# Side-chain changes in a minibinder against an Oceanobacillus NERD domain-containing protein

The target is a NERD domain-containing protein from Oceanobacillus, or possibly one domain of it.

Target sequence: MRADFTEKEIIEQHYSKSHRHFLGMTSVDFSLKAIGASYTILHEVYIKVENQYLEVDNLIITPYTIYIIDVNNDIVEPAFEFTSEQIQNVPYKPKLIIEELFPFQQLEFKKIQLQKWLESQDIHHLSIEAFIVISDPKIMMKIMQDTVPMNDSVVMVNKLHKTITDTEEKKSVHSPKIDHQKLGDRLKSVCKKKKINIMKKYSIKEGDVLTGVGCPECGKLGMIRHNGKWQCQSCEHNSKHAHRQALMDYYYIFQRSLTNREASRWLHVKSRHIVKHLLKHANYVFNKKQQKWFLK

Starting binder: SQKEKDEREEQRLIEEILRLFRLINENWAEYVRLKKQGDGPEIKRRAAEAFDRVGRYKGEFEKALERLFKLWDEMARRQ

Predicted structure:
Amino acid sequence: MRADFTEKEIIEQHYSKSHRHFLGMTSVDFSLKAIGASYTILHEVYIKVENQYLEVDNLIITPYTIYIIDVNNDIVEPAFEFTSEQIQNVPYKPKLIIEELFPFQQLEFKKIQLQKWLESQDIHHLSIEAFIVISDPKIMMKIMQDTVPMNDSVVMVNKLHKTITDTEEKKSVHSPKIDHQKLGDRLKSVCKKKKINIMKKYSIKEGDVLTGVGCPECGKLGMIRHNGKWQCQSCEHNSKHAHRQALMDYYYIFQRSLTNREASRWLHVKSRHIVKHLLKHANYVFNKKQQKWFLK
Amino acid sequence: SQKEKDEREEQRLIEEILRLFRLINENWAEYVRLKKQGDGPEIKRRAAEAFDRVGRYKGEFEKALERLFKLWDEMARRQ
């Protein structure tokens, strides 16, 4: 069985995708630098619309237009048929697949959700534009060469500023201005923090997650606690505080409090007294009623 | 045998997923085409219907993928 290997692959895919998304977001921020002084820009918008959530990487609010800017360098090329071989190579979580396979459909859904929210705020004449921003010229070339519905929604990151400026020039001729800063403040006031539960999102079972303290030098799990230090059994590196990252990994993955038993299993430390000491020095506080440690 | 039963269900799910992928894209293309034709009430109605089909087929696609991944997990555990 490959359950522990499978769960490691899913977690690694999530980290790799997050890194690519961060690089894409950084490119968008740079491209929008000159615009930011003139308009309102919101990042990581997460708001409830009816019984669903609208999630947008970037919203740009101008006096005439609100822009949904979705960063996606993982678009599966629309001209590709989805084959049985591709299914076998797809990540194990359907949500991740949907975002890569149906980016235009998802973007249109976000436009509809934003329109509904604006209407609920008695804003009926503000235009909504939506773009998928990419940085890979190979993907862009294939999208523009094929007859892909809505391919005019795709913008190279280095063309984003001009695309917005041109759109604003066109809309300014006949549209009344709106207070873009006031609208941005209203959006911020209802925006919620997205809580991500990795285990639920990817259907990862607890028993399939590898345990142990990772070596800060070589990255291998299984450091041994001895004489107030962690020692890597592969590269012999010593660390006093390597458990802190391991506990942050636990919190990131499980997003819950933990018992002494769970911490003992996670850190590969059998002594209750050592576990208690490590937790206290990693900003955990013990709750006597629940018999669990909580991150401050 | 259970292996033959699992393999038949796997093939059925893969075929369903491929069918749904095609249906999603066909209805999406229809939606886009109708949106380009204009804003008359009949065109708006047809576009809304096409987009509704996109959403429904996408939901079925997600369910079929979840079932396939669950089946693969069960098959792996049986070995």

All structures and binding outcomes here are computed, not measured.

## Round 1: K58Q

The K58Q variant is built from the starting binder, the first reference, and is predicted to be the stronger binder. On the binder's second helix, K58 lies against target I98 and F102 and hydrogen-bonds to target Q106. Glutamine gives up F102 but keeps I98 and the hydrogen bond. A neutral amide may be easier to accommodate than a charge beside these hydrophobic residues. This variant becomes the reference.

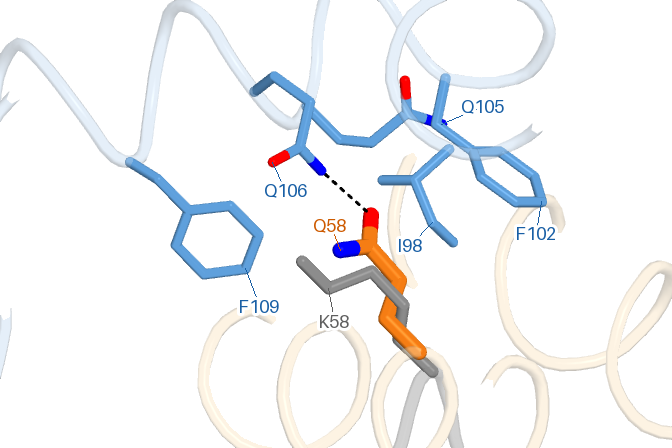
K58Q, with the old side chain in gray, the new one in orange, and target I98, F102, Q105, Q106 and F109 in blue. The close-ups each come from a single predicted structure, whose polar contacts are dashed; a bond that most other predictions lack is treated as absent in the text.

## Round 2: F61Y+F69Y

Compared with the reference, F61Y+F69Y is judged far worse in predicted binding. Both changes add a hydroxyl to a ring on the second helix. Y61 retains target I98, L101 and F102 but loses F82. Y69 keeps target V90 and hydrogen-bonds to the backbone of L96, but leaves Y92, K93 and P94. Burying a hydroxyl among nonpolar groups may cost more than the new bond returns, though neither change is tested alone. Both are discarded.

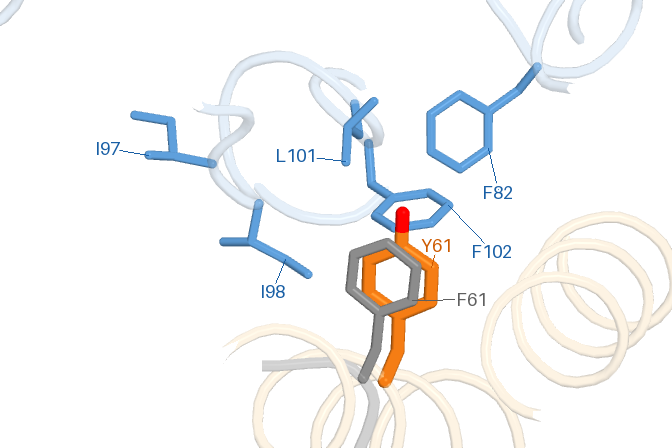
F61Y among target F82, I97, I98, L101 and F102.

## Round 3: I24R+F69W

If I24R+F69W is applied to the reference, binding is expected to fall sharply. On the first helix, R24 preserves isoleucine's contact with target F102 and adds a hydrogen bond to Q105. The larger ring at binder position 69 keeps target P94 but trades V90, Y92 and K93 for K95 and I98. Meanwhile, binder Q58 switches its hydrogen bond from target Q106 to Q105, and binder F61 loses target I98. The added bulk may disturb neighboring interactions, and the pair is dropped.

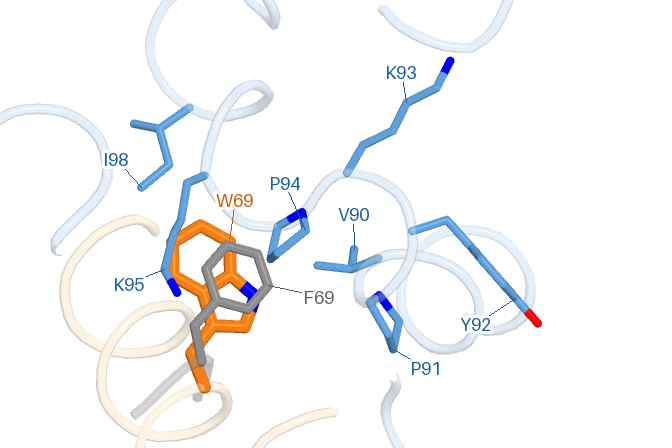
F69W beside target V90 through K95 and I98.

## Round 4: L18M+F51E

According to the prediction, L18M+F51E binds far worse than the reference. L18, on the first helix, originally rests against target F82, T83, S84 and I87, while F51, on the second, covers target E108, F109 and I112. The variant cannot be placed reliably on the target, so its contacts are unknown. A carboxylate facing a hydrophobic patch and the acidic E108 is a plausible liability, but L18M may contribute. The reference stands.

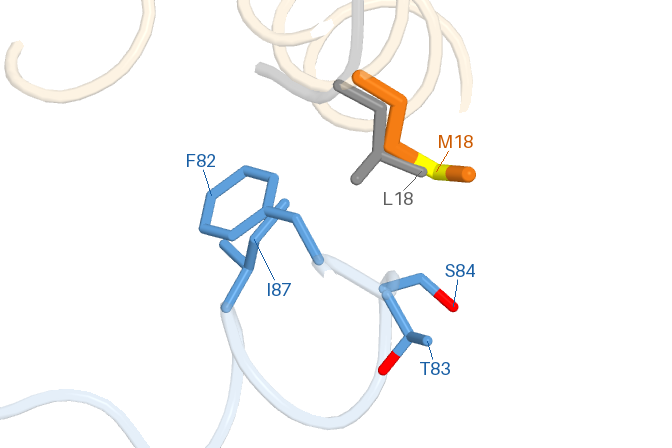
L18M with target F82, T83, S84 and I87.

## Round 5: L18Q+W28I

Built from the reference, L18Q+W28I is modelled as much the weaker binder. Q18 replaces leucine's packing with a hydrogen bond to the backbone of target F82. W28, also on the first helix, spans target F104, Q105, E108, P149 and M150, whereas isoleucine reaches only Q105 and F109. Binder Y31 also loses its hydrogen bond to target E108, and binder V32 loses target M150. Although some contacts form elsewhere, a small branched side chain may fill the ring's site poorly. Neither change is kept.

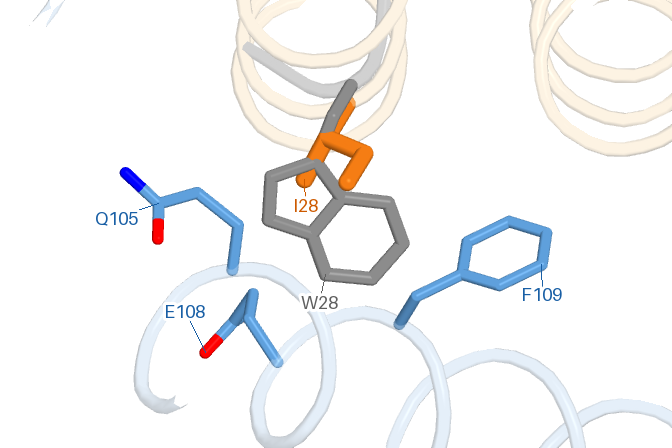
W28I with target Q105, E108 and F109, the old binder superimposed on the new pose.

## Round 6: Y31L+E62D

Set against the reference, Y31L+E62D has far worse computed binding. Y31, on the first helix, lies against target E108 and hydrogen-bonds to it, a bond that leucine's side chain cannot make. E62, on the second helix, only grazes target P94 and K95, and aspartate is shorter. Losing the bond could matter, but the variant has no dependable modelled arrangement to confirm this. The reference is unchanged.

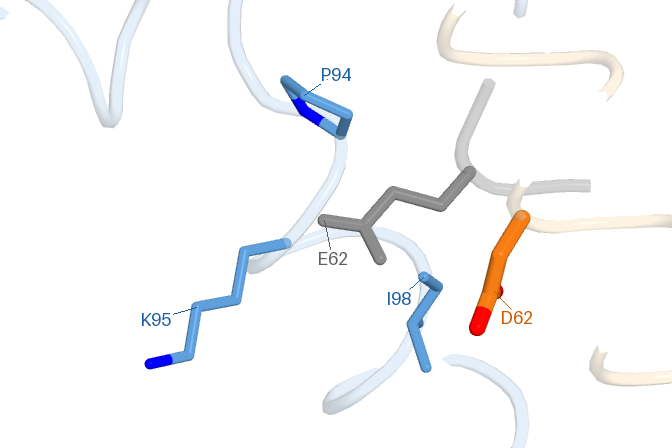
E62D near target P94, K95 and I98.

## Round 7: L18K+W28F

With L18K+W28F applied, predicted binding rises above that of the reference. K18 surrenders most of leucine's packing and just brushes target F82 and S84. F28 loses target E108 but holds F104, Q105, P149 and M150, suggesting that a smaller aromatic ring suffices. Elsewhere, binder N25 gains a hydrogen bond to target Q105, binder E66 meets target P94, and binder I17 moves from target I87 to F82. These adjustments may explain the gain, which cannot be assigned to either change. Both enter the reference, joining K58Q.

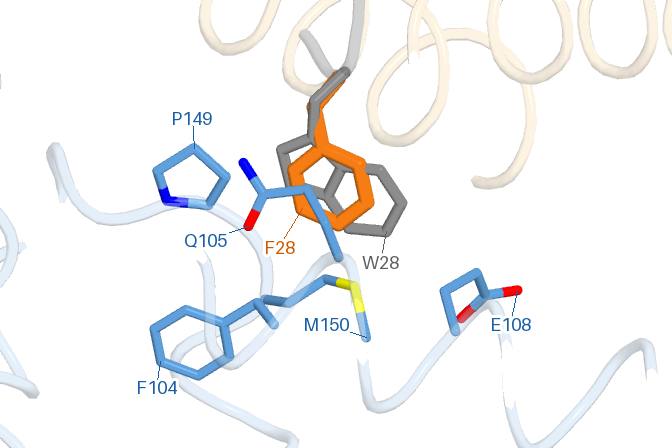
W28F among target F104, Q105, E108, P149 and M150.

## Round 8: F51Q

The prediction has F51Q binding far worse than the reference. Glutamine still touches target F109 and I112 but loses E108. The effect spreads: binder F28 parts from target P149 and M150, and binder V32 from M150, despite new contacts around target T83 and I87. This single change suggests that a nonpolar side chain at position 51 helps seat this end of the binder. F51 stays.

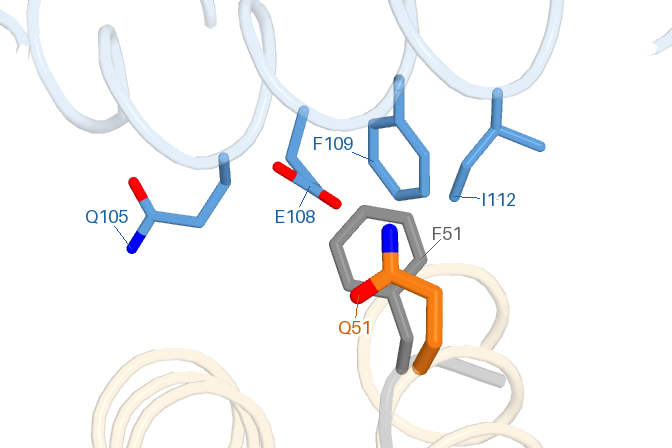
F51Q facing target Q105, E108, F109 and I112.

## Round 9: F51Y+W72D

Derived from the reference, F51Y+W72D is predicted to be the weaker binder by a wide margin. Of phenylalanine's target partners, Y51 retains only I112, and binder F28 again loses target P149 and M150. Late in the second helix, W72 lies against target I87 and Q88, whereas aspartate finds no lasting partner. Added polarity at either site could be responsible, and both changes are set aside.

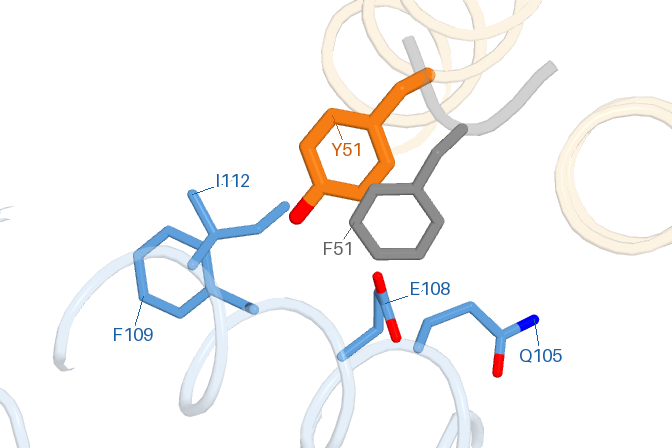
F51Y beside target Q105, E108, F109 and I112.

## Round 10: F51M

Assessed against the reference, F51M is judged about equivalent in predicted binding. Methionine keeps target E108 and F109 and exchanges I112 for Q105. Given the result with glutamine, the site appears to need hydrophobic character more than an aromatic ring. With no clear gain, the reference retains F51.

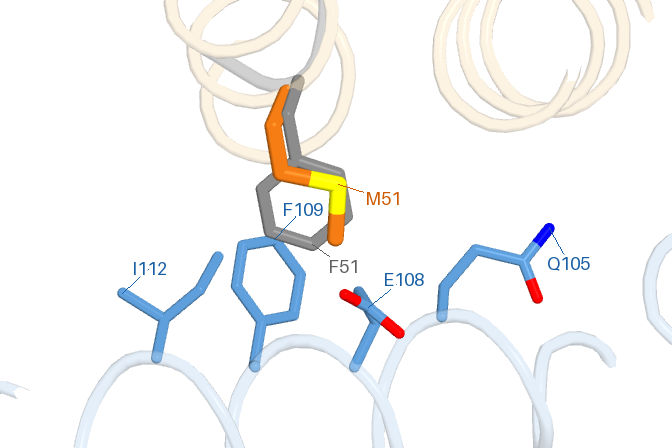
F51M with target Q105, E108, F109 and I112.

## Round 11: Q58S+L65V

If Q58S+L65V is introduced into the reference, binding is expected to go down. Serine loses the hydrogen bond to target Q106 and scarcely reaches I98. Farther along the second helix, L65 contacts target P94 and I97, while valine meets L96 instead. Binder E62, E66 and F69 also shed contacts, so the shorter side chains may leave this helix less well seated. Neither is carried forward.

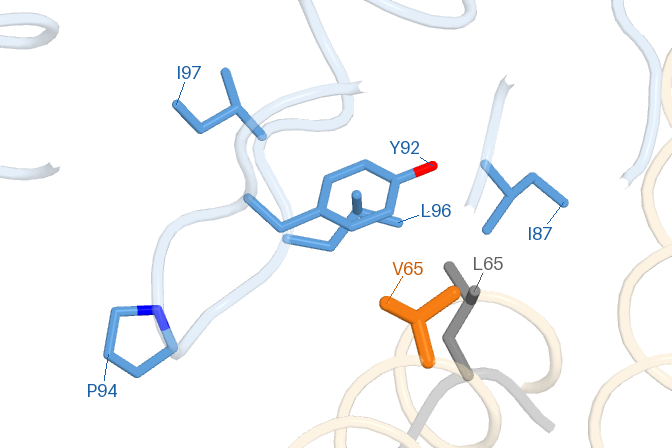
L65V among target I87, Y92, P94, L96 and I97.

## Round 12: I14Q+I24L

By the prediction, I14Q+I24L binds about as well as the reference. On the first helix, Q14 settles against target S84, which isoleucine only skims. L24 maintains the contact with target F102, as might be expected of an exchange between similar hydrophobic residues. The reference remains as it is.

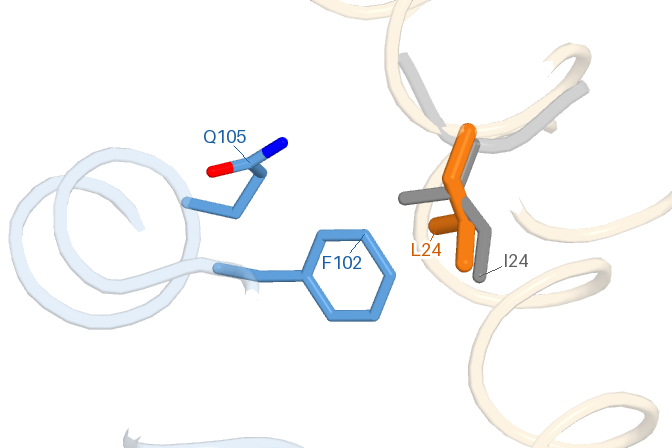
I24L next to target F102 and Q105.

## Round 13: F61L+L68A

Made from the reference, F61L+L68A is computed to be the weaker binder. L61 keeps target I98 and F102 but no longer reaches L101. On the same helix, shortening L68 to alanine removes its contact with target I87. Binder I17 picks up I87 and binder E10 hydrogen-bonds to target Q88, but these gains apparently do not offset the lost hydrophobic bulk. The pair is rejected.

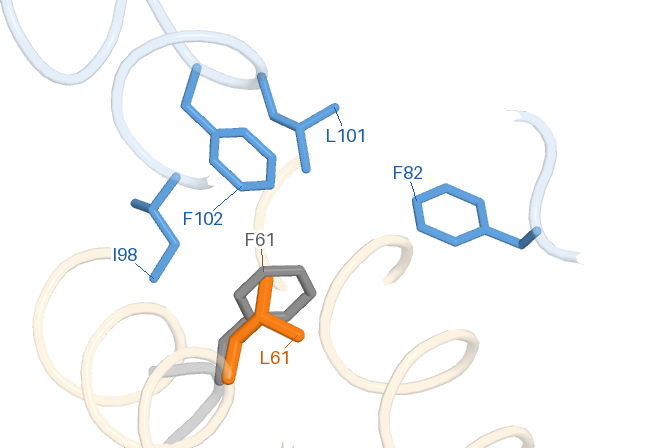
F61L among target F82, I98, L101 and F102.

## Round 14: I14L+F51M

Compared with the reference, I14L+F51M is judged better in predicted binding. L14, like isoleucine, makes only glancing contact with target S84. M51 now matches phenylalanine's contacts with target E108, F109 and I112, and binder F28 gains E108. Since F51M alone is neutral, I14L appears to contribute, by itself or together with methionine, though its own contacts do not show how. Both changes are kept.

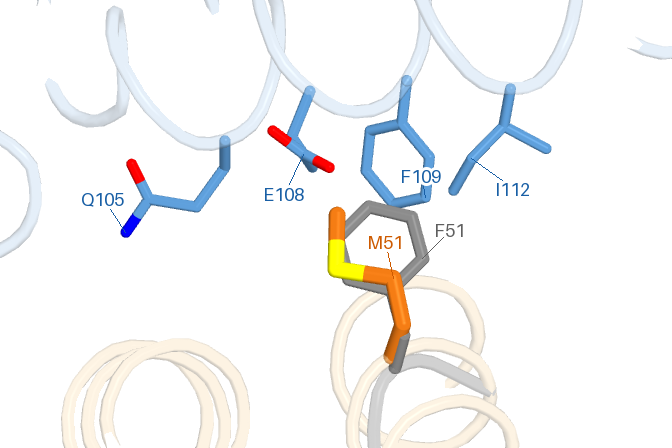
F51M, made together with I14L, beside target Q105, E108, F109 and I112.

## What the predictions favor

The best design carries I14L+L18K+W28F+F51M+K58Q. It is predicted to bind far better than the starting binder, and its interface is modelled with confidence.

Final binder: SQKEKDEREEQRLLEEIKRLFRLINENFAEYVRLKKQGDGPEIKRRAAEAMDRVGRYQGEFEKALERLFKLWDEMARRQ

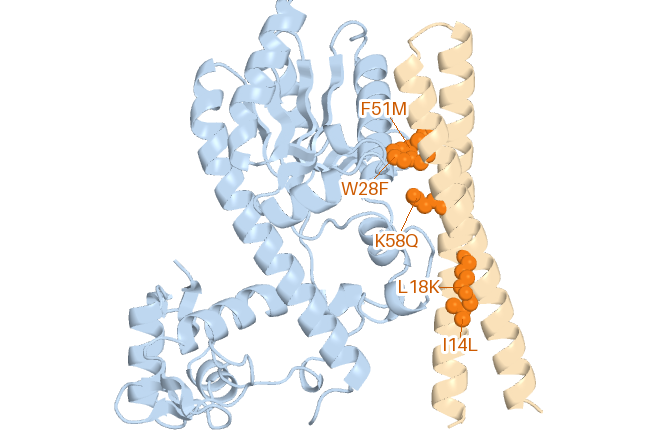
The final complex, with the target in pale blue, the binder in pale orange, and side chains that differ from the start as orange spheres.

The predictions favor a largely hydrophobic face across both binder helices. Position 28 suits an aromatic ring that reaches target F104, P149 and M150. Position 51 suits phenylalanine or methionine against target F109 and I112. Binder F21, F61 and an aliphatic residue at 24 gather around target F102, while binder L65, F69 and W72 cover the patch formed by target I87, P94 and I97.

The favored polar contacts use neutral binder side chains: N25 to target Q105, Y31 to target E108, and Q58 to target Q106. Near target F82 and S84 there seems to be more latitude, with leucine at binder position 14 and lysine at 18 in the best design.

The predictions argue most directly against a polar residue such as glutamine at binder position 51. On the less certain evidence of paired changes, they also disfavor removing the rings at 28, 31, 61 or 72, adding hydroxyls at 61 and 69, enlarging 24 and 69, and shortening 58, 65 or 68. Several variants gain a hydrogen bond and still lose predicted affinity, so new polar contacts look most useful when the surrounding packing is preserved.